Point mutants of a minibinder against a bacterial DUF5659 domain-containing protein

Target, a bacterial DUF5659 domain-containing protein: MVSAARAYEEIVDFLAAGTTPGTLVAFRPSEGTRARVSYLIDREKTDSLSSEERSELDHYLQLEHLMRLAKARARHLMTS

Starting design, an 86-residue minibinder: SEEVTLALSVIIFVVALFLRVAVRYAKDSGNKEEIQEAKDIVKRIVSSNPIAAKLFEKAEKKQGGDPVKTLELLERLLREELAAQS

Predicted complex (target, then binder):
Amino acid sequence: MVSAARAYEEIVDFLAAGTTPGTLVAFRPSEGTRARVSYLIDREKTDSLSSEERSELDHYLQLEHLMRLAKARARHLMTS
Amino acid sequence: SEEVTLALSVIIFVVALFLRVAVRYAKDSGNKEEIQEAKDIVKRIVSSNPIAAKLFEKAEKKQGGDPVKTLELLERLLREELAAQS
């Protein structure tokens, strides 16, 4: 059994599988990923993040921002 | 095609992200595992895109496998390819 230890791994796996406009628009992180991110954010609020956790959260937030931009572009292509 | 342009744009953003990560680690501590991981993540993401996979192989070969230099060259090659699509 492999646990999803790092918040950004699901996005990396999704991108590595290949994307279309439709799959980009449909992609949503799992409940497990969202829970991991919430945990990291709570640790940040209490100034408790390790350097590894900081890196993990930073990577996730940057990739999540990219995903929002990519989804917007994909939605535009699907309506054109 | 517009789908190709979208895929390349996503890949360029990923490469730029992990290049910044690799550069930061190279400057801060020289943590070779994290620097190599950045390149490995990019390699994994580009593997399903034939254009990006070819450019990754070209960049890696030209830079002797150096992670930072590979990602730098890859970003440039991808941006040139994206410009050629328009």

The site on the target is mostly helical. It combines nonpolar residues, including Val12, Leu15, Pro21, Leu24, Leu63, Leu66 and Leu77, with a charged patch of Arg6, Glu9 and Asp13, a loop around Gly18, and a polar stretch bearing Ser55, His59 and Gln62. All structures here are computed, so every effect on binding should be read as a prediction and not a measurement.

On helix 1 of the starting binder, Glu2 and Glu3 rest against target Leu77 and Pro21, respectively, and Leu6 nestles among target Pro21, Leu24, Arg73, Ala74 and Leu77. Binder Phe13, Leu17, Phe18 and Val21 follow the target helix that carries His59 and Leu66, while Tyr25 hydrogen-bonds to target Ser55. On helix 2, Glu37 and Arg44 form salt bridges with the target's charged patch, Ile41 and Ile45 cover the surface around target Val12, and Ser48 meets the start of the target loop. Each mutant is made from, and compared with, the current lead, meaning the best design so far.

Ser48→Gly is expected to enhance affinity over the starting design. The serine hydrogen-bonds to the backbone of target Ala16 and Gly18, whereas the glycine bonds through its own backbone to that of Ala16. Removing the side chain may let the main chains approach more comfortably. This mutant becomes the current lead.

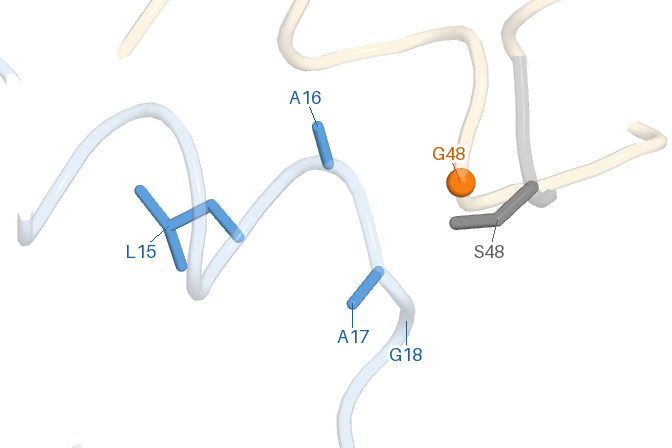
Ser48→Gly beside target Leu15, Ala16, Ala17 and Gly18, with the old residue in gray, the new one in orange and the target's residues in blue. Here and below, any dashes link polar atoms that lie close in one sampled model; the text counts only contacts that most of the models share.

With Phe18→Ala, predicted affinity is far lower. In the current lead, this helix 1 ring lies against target His59 and Leu63. A methyl group probably cannot span the same distance, and the mutant has no reliably modeled position on the target.

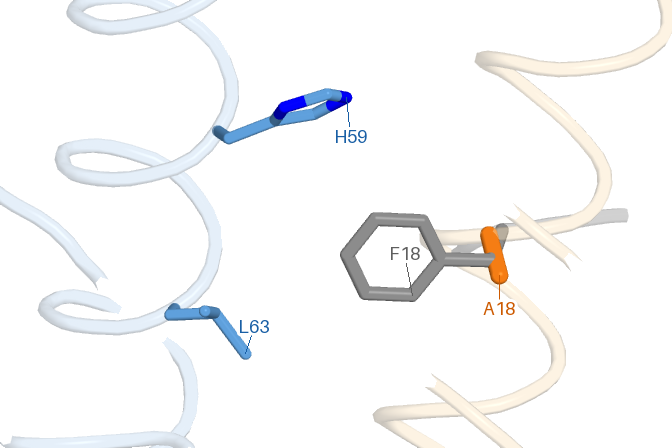
Phe18→Ala with target His59 and Leu63.

The Phe13→Lys mutant is predicted to bind much more weakly. Phe13, on helix 1, covers target Leu66, but with lysine the arrangement of the complex is too uncertain to assign new contacts. One plausible cause is the cost of placing a charged group against a nonpolar surface.

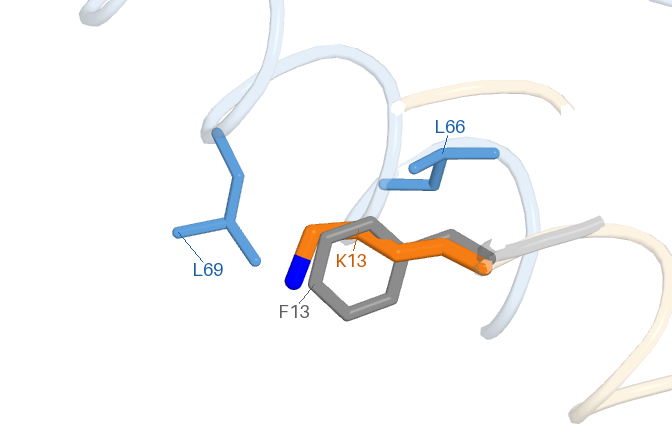
Phe13→Lys, overlaid on the current lead's bound position, with target Leu66 and Leu69.

Computed binding goes down sharply with Arg44→Tyr. The arginine, on helix 2, forms salt bridges with target Glu9 and Asp13 and also leans on Val12. Tyrosine offers no positive charge to these acidic residues, which may be why no convincing complex emerges.

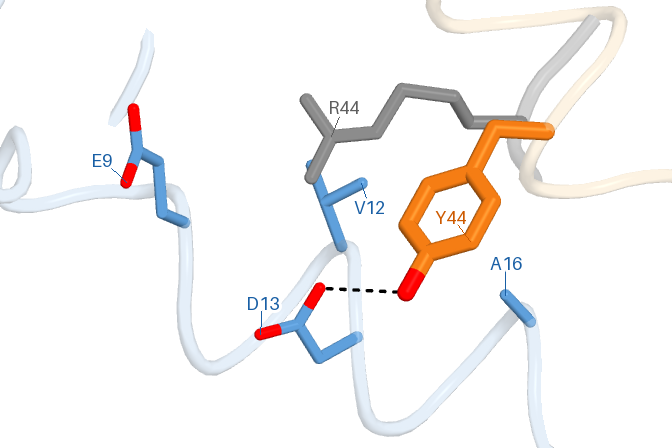
Arg44→Tyr with target Glu9, Val12, Asp13 and Ala16.

Gly48→Phe gives a much poorer predicted binder. Glycine sits near enough to target Ala16 for a hydrogen bond between backbones, which presumably leaves little room for an aromatic ring. The mutant cannot be placed on the target with any certainty.

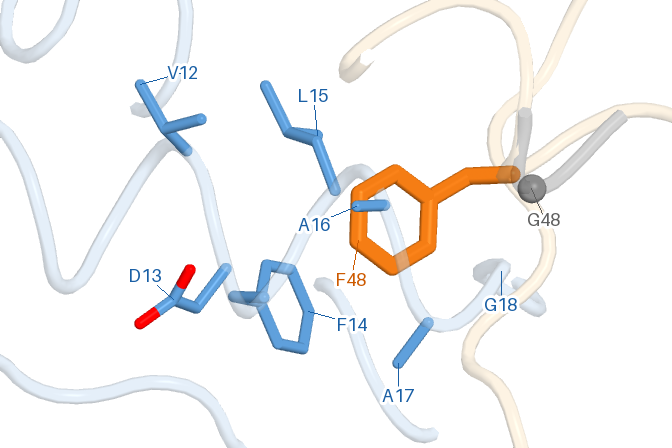
Gly48→Phe, overlaid on the current lead's bound position, with target residues Val12 through Gly18.

Gly48→Gln is expected to reduce affinity greatly. Glutamine is flexible and polar, yet no dependable binding arrangement replaces the one in which glycine bonds to target Ala16. This suggests that the difficulty lies in bulk more than in polarity.

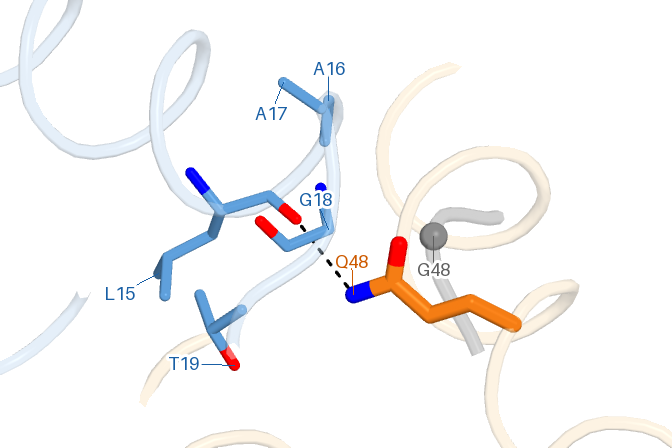
Gly48→Gln with target residues Leu15 through Thr19.

For Arg44→Phe, predicted affinity is much lower, and the binding mode is unresolved. A phenyl ring could in principle cover target Val12, but it cannot pair with Glu9 or Asp13. Together with the tyrosine result, this points to charge as an important part of what arginine supplies.

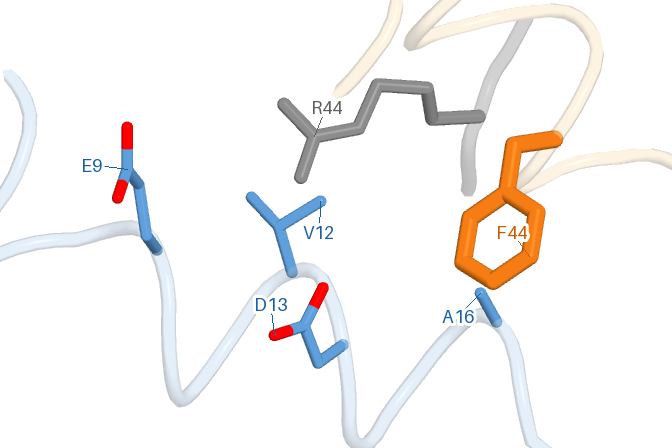
Arg44→Phe with target Glu9, Val12, Asp13 and Ala16.

Phe18→Leu makes the design a far poorer predicted binder, with no well-defined place on the target. Leucine keeps the position hydrophobic, so that property alone seems insufficient. The surface of target His59 and Leu63 may need the reach and flat face of a ring.

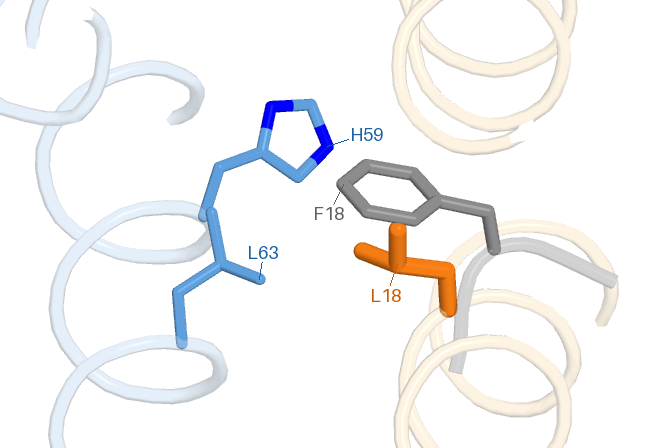
Phe18→Leu with target His59 and Leu63.

The Val14→Leu mutant is predicted to bind far more weakly. Val14, on helix 1, only grazes target Leu15, Leu63 and Leu66, which might suggest a hydrophobic gap waiting to be filled. The longer side chain yields no trustworthy complex, however, so the space may be tighter than those light contacts imply.

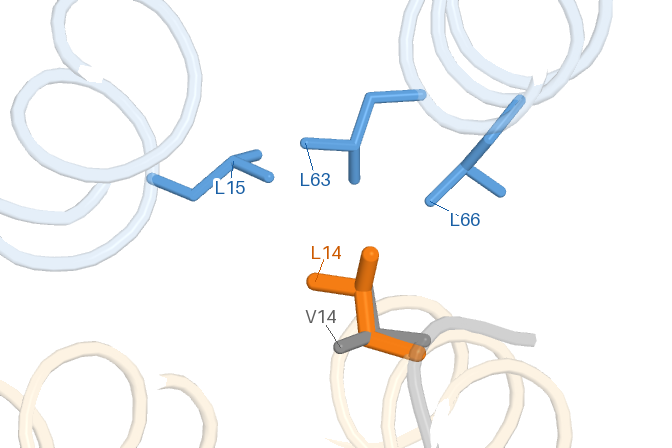
Val14→Leu with target Leu15, Leu63 and Leu66.

With Gly48→Leu, computed binding goes down steeply. The mutant's position is too uncertain to show what becomes of the backbone bond to target Ala16. A branched nonpolar side chain probably holds helix 2 away from the target's main chain.

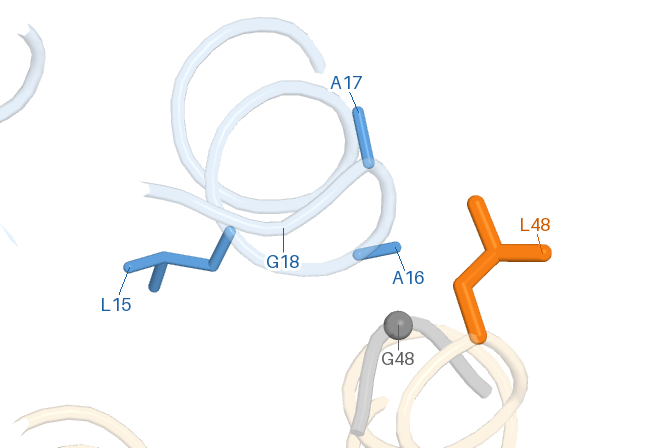
Gly48→Leu with target residues Leu15 through Gly18.

Val14→Tyr is expected to reduce affinity by a wide margin. Valine's slight contact with target Leu15, Leu63 and Leu66 gives way to an interface that cannot be modeled reliably. As with leucine, added bulk is a likely cause, and tyrosine also brings a hydroxyl into nonpolar surroundings.

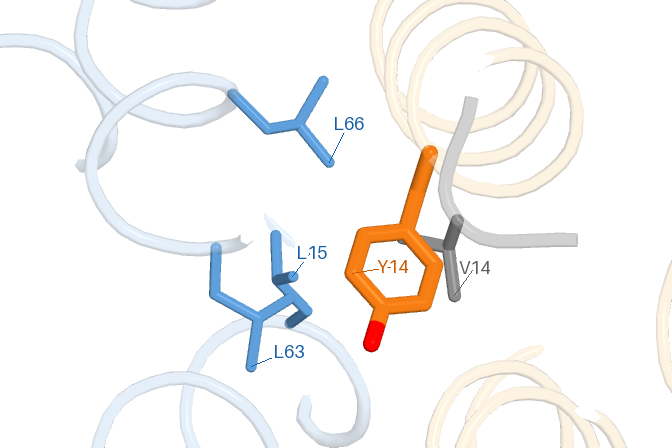
Val14→Tyr with target Leu15, Leu63 and Leu66.

Predicted affinity is far lower for Phe18→Gly. Nothing remains of the side chain that lay against target His59 and Leu63, and no clear binding mode is found. Alanine, leucine and glycine all fare badly here, consistent with a need for the aromatic ring.

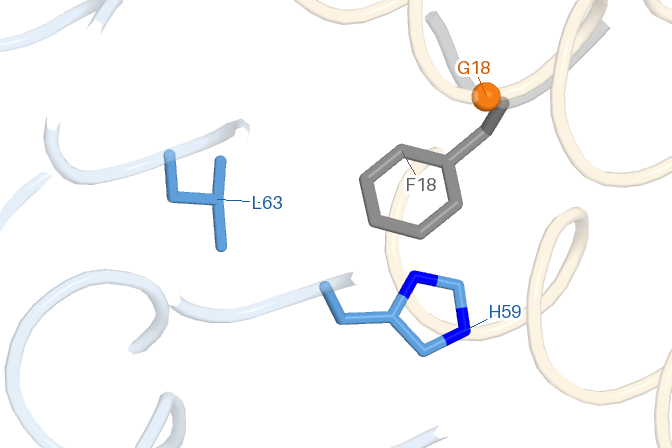
Phe18→Gly with target His59 and Leu63.

The Gly48→Thr mutant is a much poorer predicted binder. Threonine has a hydroxyl like the original serine, but no credible complex shows it bonding to target Ala16 or Gly18. Its extra methyl group, branching close to the backbone, may be enough to crowd this junction.

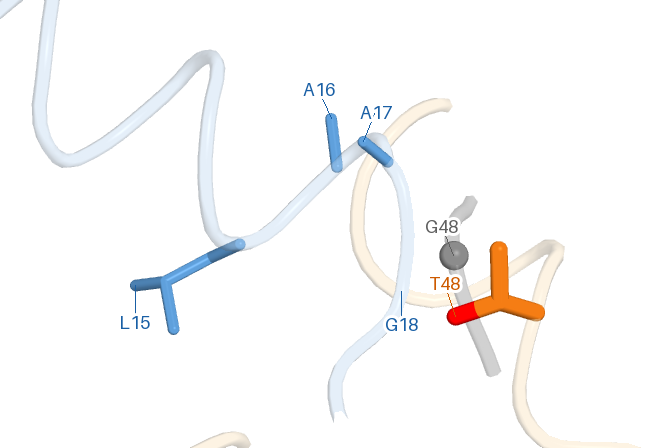
Gly48→Thr with target residues Leu15 through Gly18.

With Phe13→Gly, computed binding goes up. The phenylalanine rests against target Leu66, whereas glycine hardly reaches it, so the contacts do not explain the gain. The ring appears dispensable, which suggests that the lysine result reflects what lysine introduces more than what it removes. The current lead now carries Ser48→Gly + Phe13→Gly.

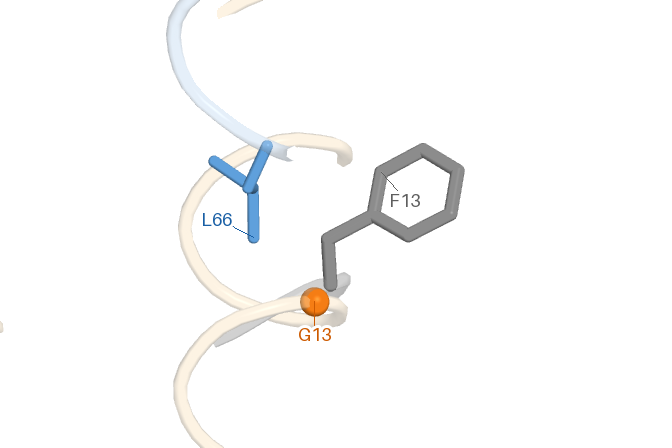
Phe13→Gly with target Leu66.

The Glu3→His mutant is predicted to bind much more weakly than this new lead. Near the start of helix 1, glutamate and histidine both lie against target Pro21, and binder Val14 even gains closer contact with target Leu66. These contacts do not account for the drop. Loss of the negative charge, which is generally favorable near a helix's amino terminus, is one possibility. Glu3 is retained.

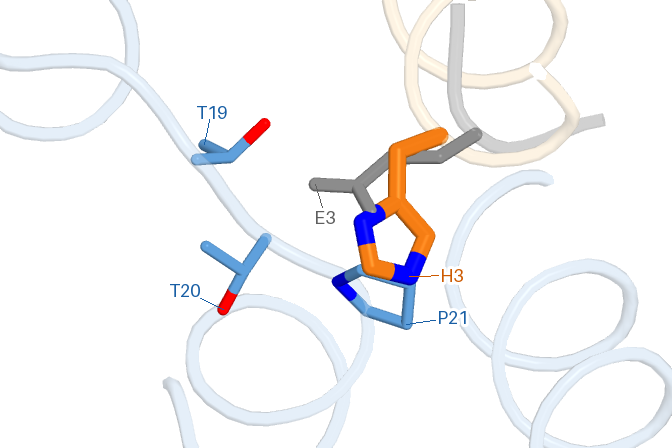
Glu3→His with target Thr19, Thr20 and Pro21.

Leu17→Tyr is expected to enhance affinity greatly. The leucine, on helix 1, sits against target Gln62 and Leu63. Tyrosine keeps the Gln62 contact, lies against target His59, and hydrogen-bonds to both the side chain and the backbone of that histidine. A ring tipped with a hydroxyl seems well suited to this polar stretch, where leucine offers only packing. Elsewhere, binder Leu6 gains contact with target Ala70, while binder Phe18 and Ile41 lose their packing against target Leu63 and Val12, respectively. The mutant becomes the current lead.

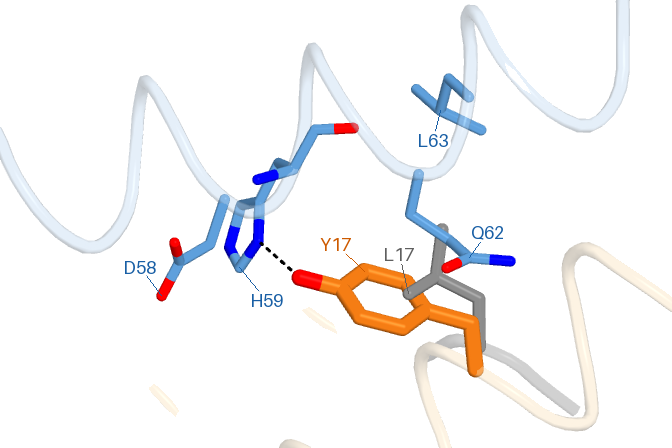
Leu17→Tyr with target Asp58, His59, Gln62 and Leu63.

Predicted affinity is lower with Gly48→Ile. In the current lead, Gly48 only brushes target Leu15, Ala16 and Gly18, and isoleucine makes similarly faint contact with these and with Ala17. Binder Ile41 shifts from target Tyr8 to Val12, and binder Arg44 loses its packing against Val12. The larger residue may nudge helix 2 without adding a useful interaction of its own, and Gly48 is retained.

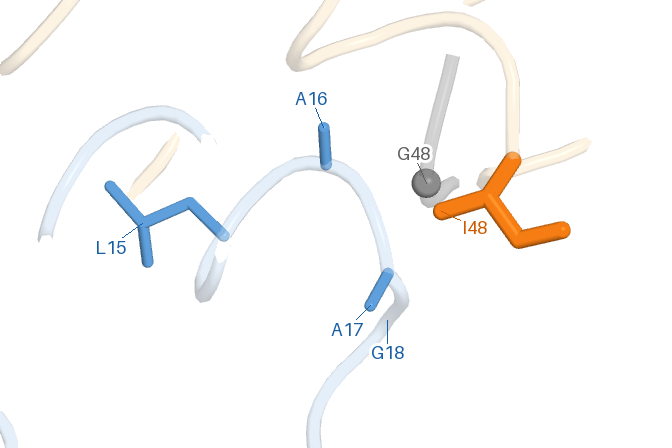
Gly48→Ile with target residues Leu15 through Gly18.

The best design overall carries Phe13→Gly + Leu17→Tyr + Ser48→Gly. It is predicted to bind far more tightly than the starting design, and its interface is modeled with confidence.

Final design: SEEVTLALSVIIGVVAYFLRVAVRYAKDSGNKEEIQEAKDIVKRIVSGNPIAAKLFEKAEKKQGGDPVKTLELLERLLREELAAQS

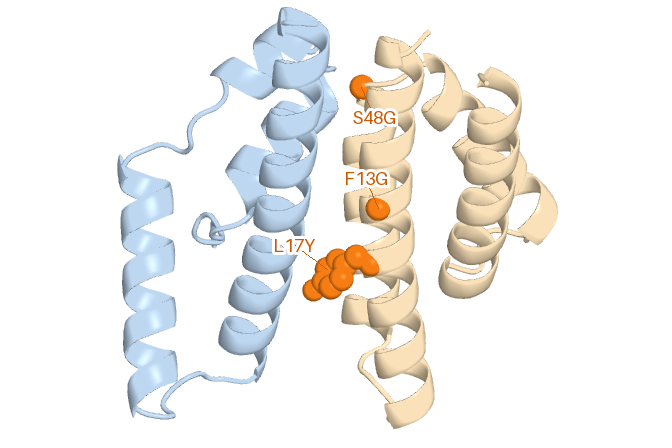
The whole final complex, with the target in pale blue, the binder in pale orange, and Phe13→Gly + Leu17→Tyr + Ser48→Gly marked by orange spheres.

Against this target, the predictions favor aromatic residues around target His59: a tyrosine at binder position 17 that both packs and hydrogen-bonds, and a phenylalanine at 18, for which none of the smaller residues tried can substitute. They also favor arginine at 44, facing target Glu9 and Asp13. Small residues do best at other points, with glycine at 48 beside the target backbone, glycine at 13 near target Leu66, and valine at 14. Glutamate is preferred to histidine at 3, for reasons the contacts leave open.

The rest of the modeled interface comes from positions that are not varied here. Binder Leu6 supplies hydrophobic packing among target Leu24, Ala70, Arg73, Ala74 and Leu77, and binder Ile41 and Ile45 cover target Tyr8, Val12 and Leu15. Binder Glu2 and Val21 rest on target Leu77 and His59, while binder Tyr25 and Glu37 make polar links to target Ser55 and Arg6. The predictions disfavor side chains larger than serine at 48, added bulk at 14, lysine at 13, loss of the ring at 18, and an uncharged aromatic residue in place of Arg44.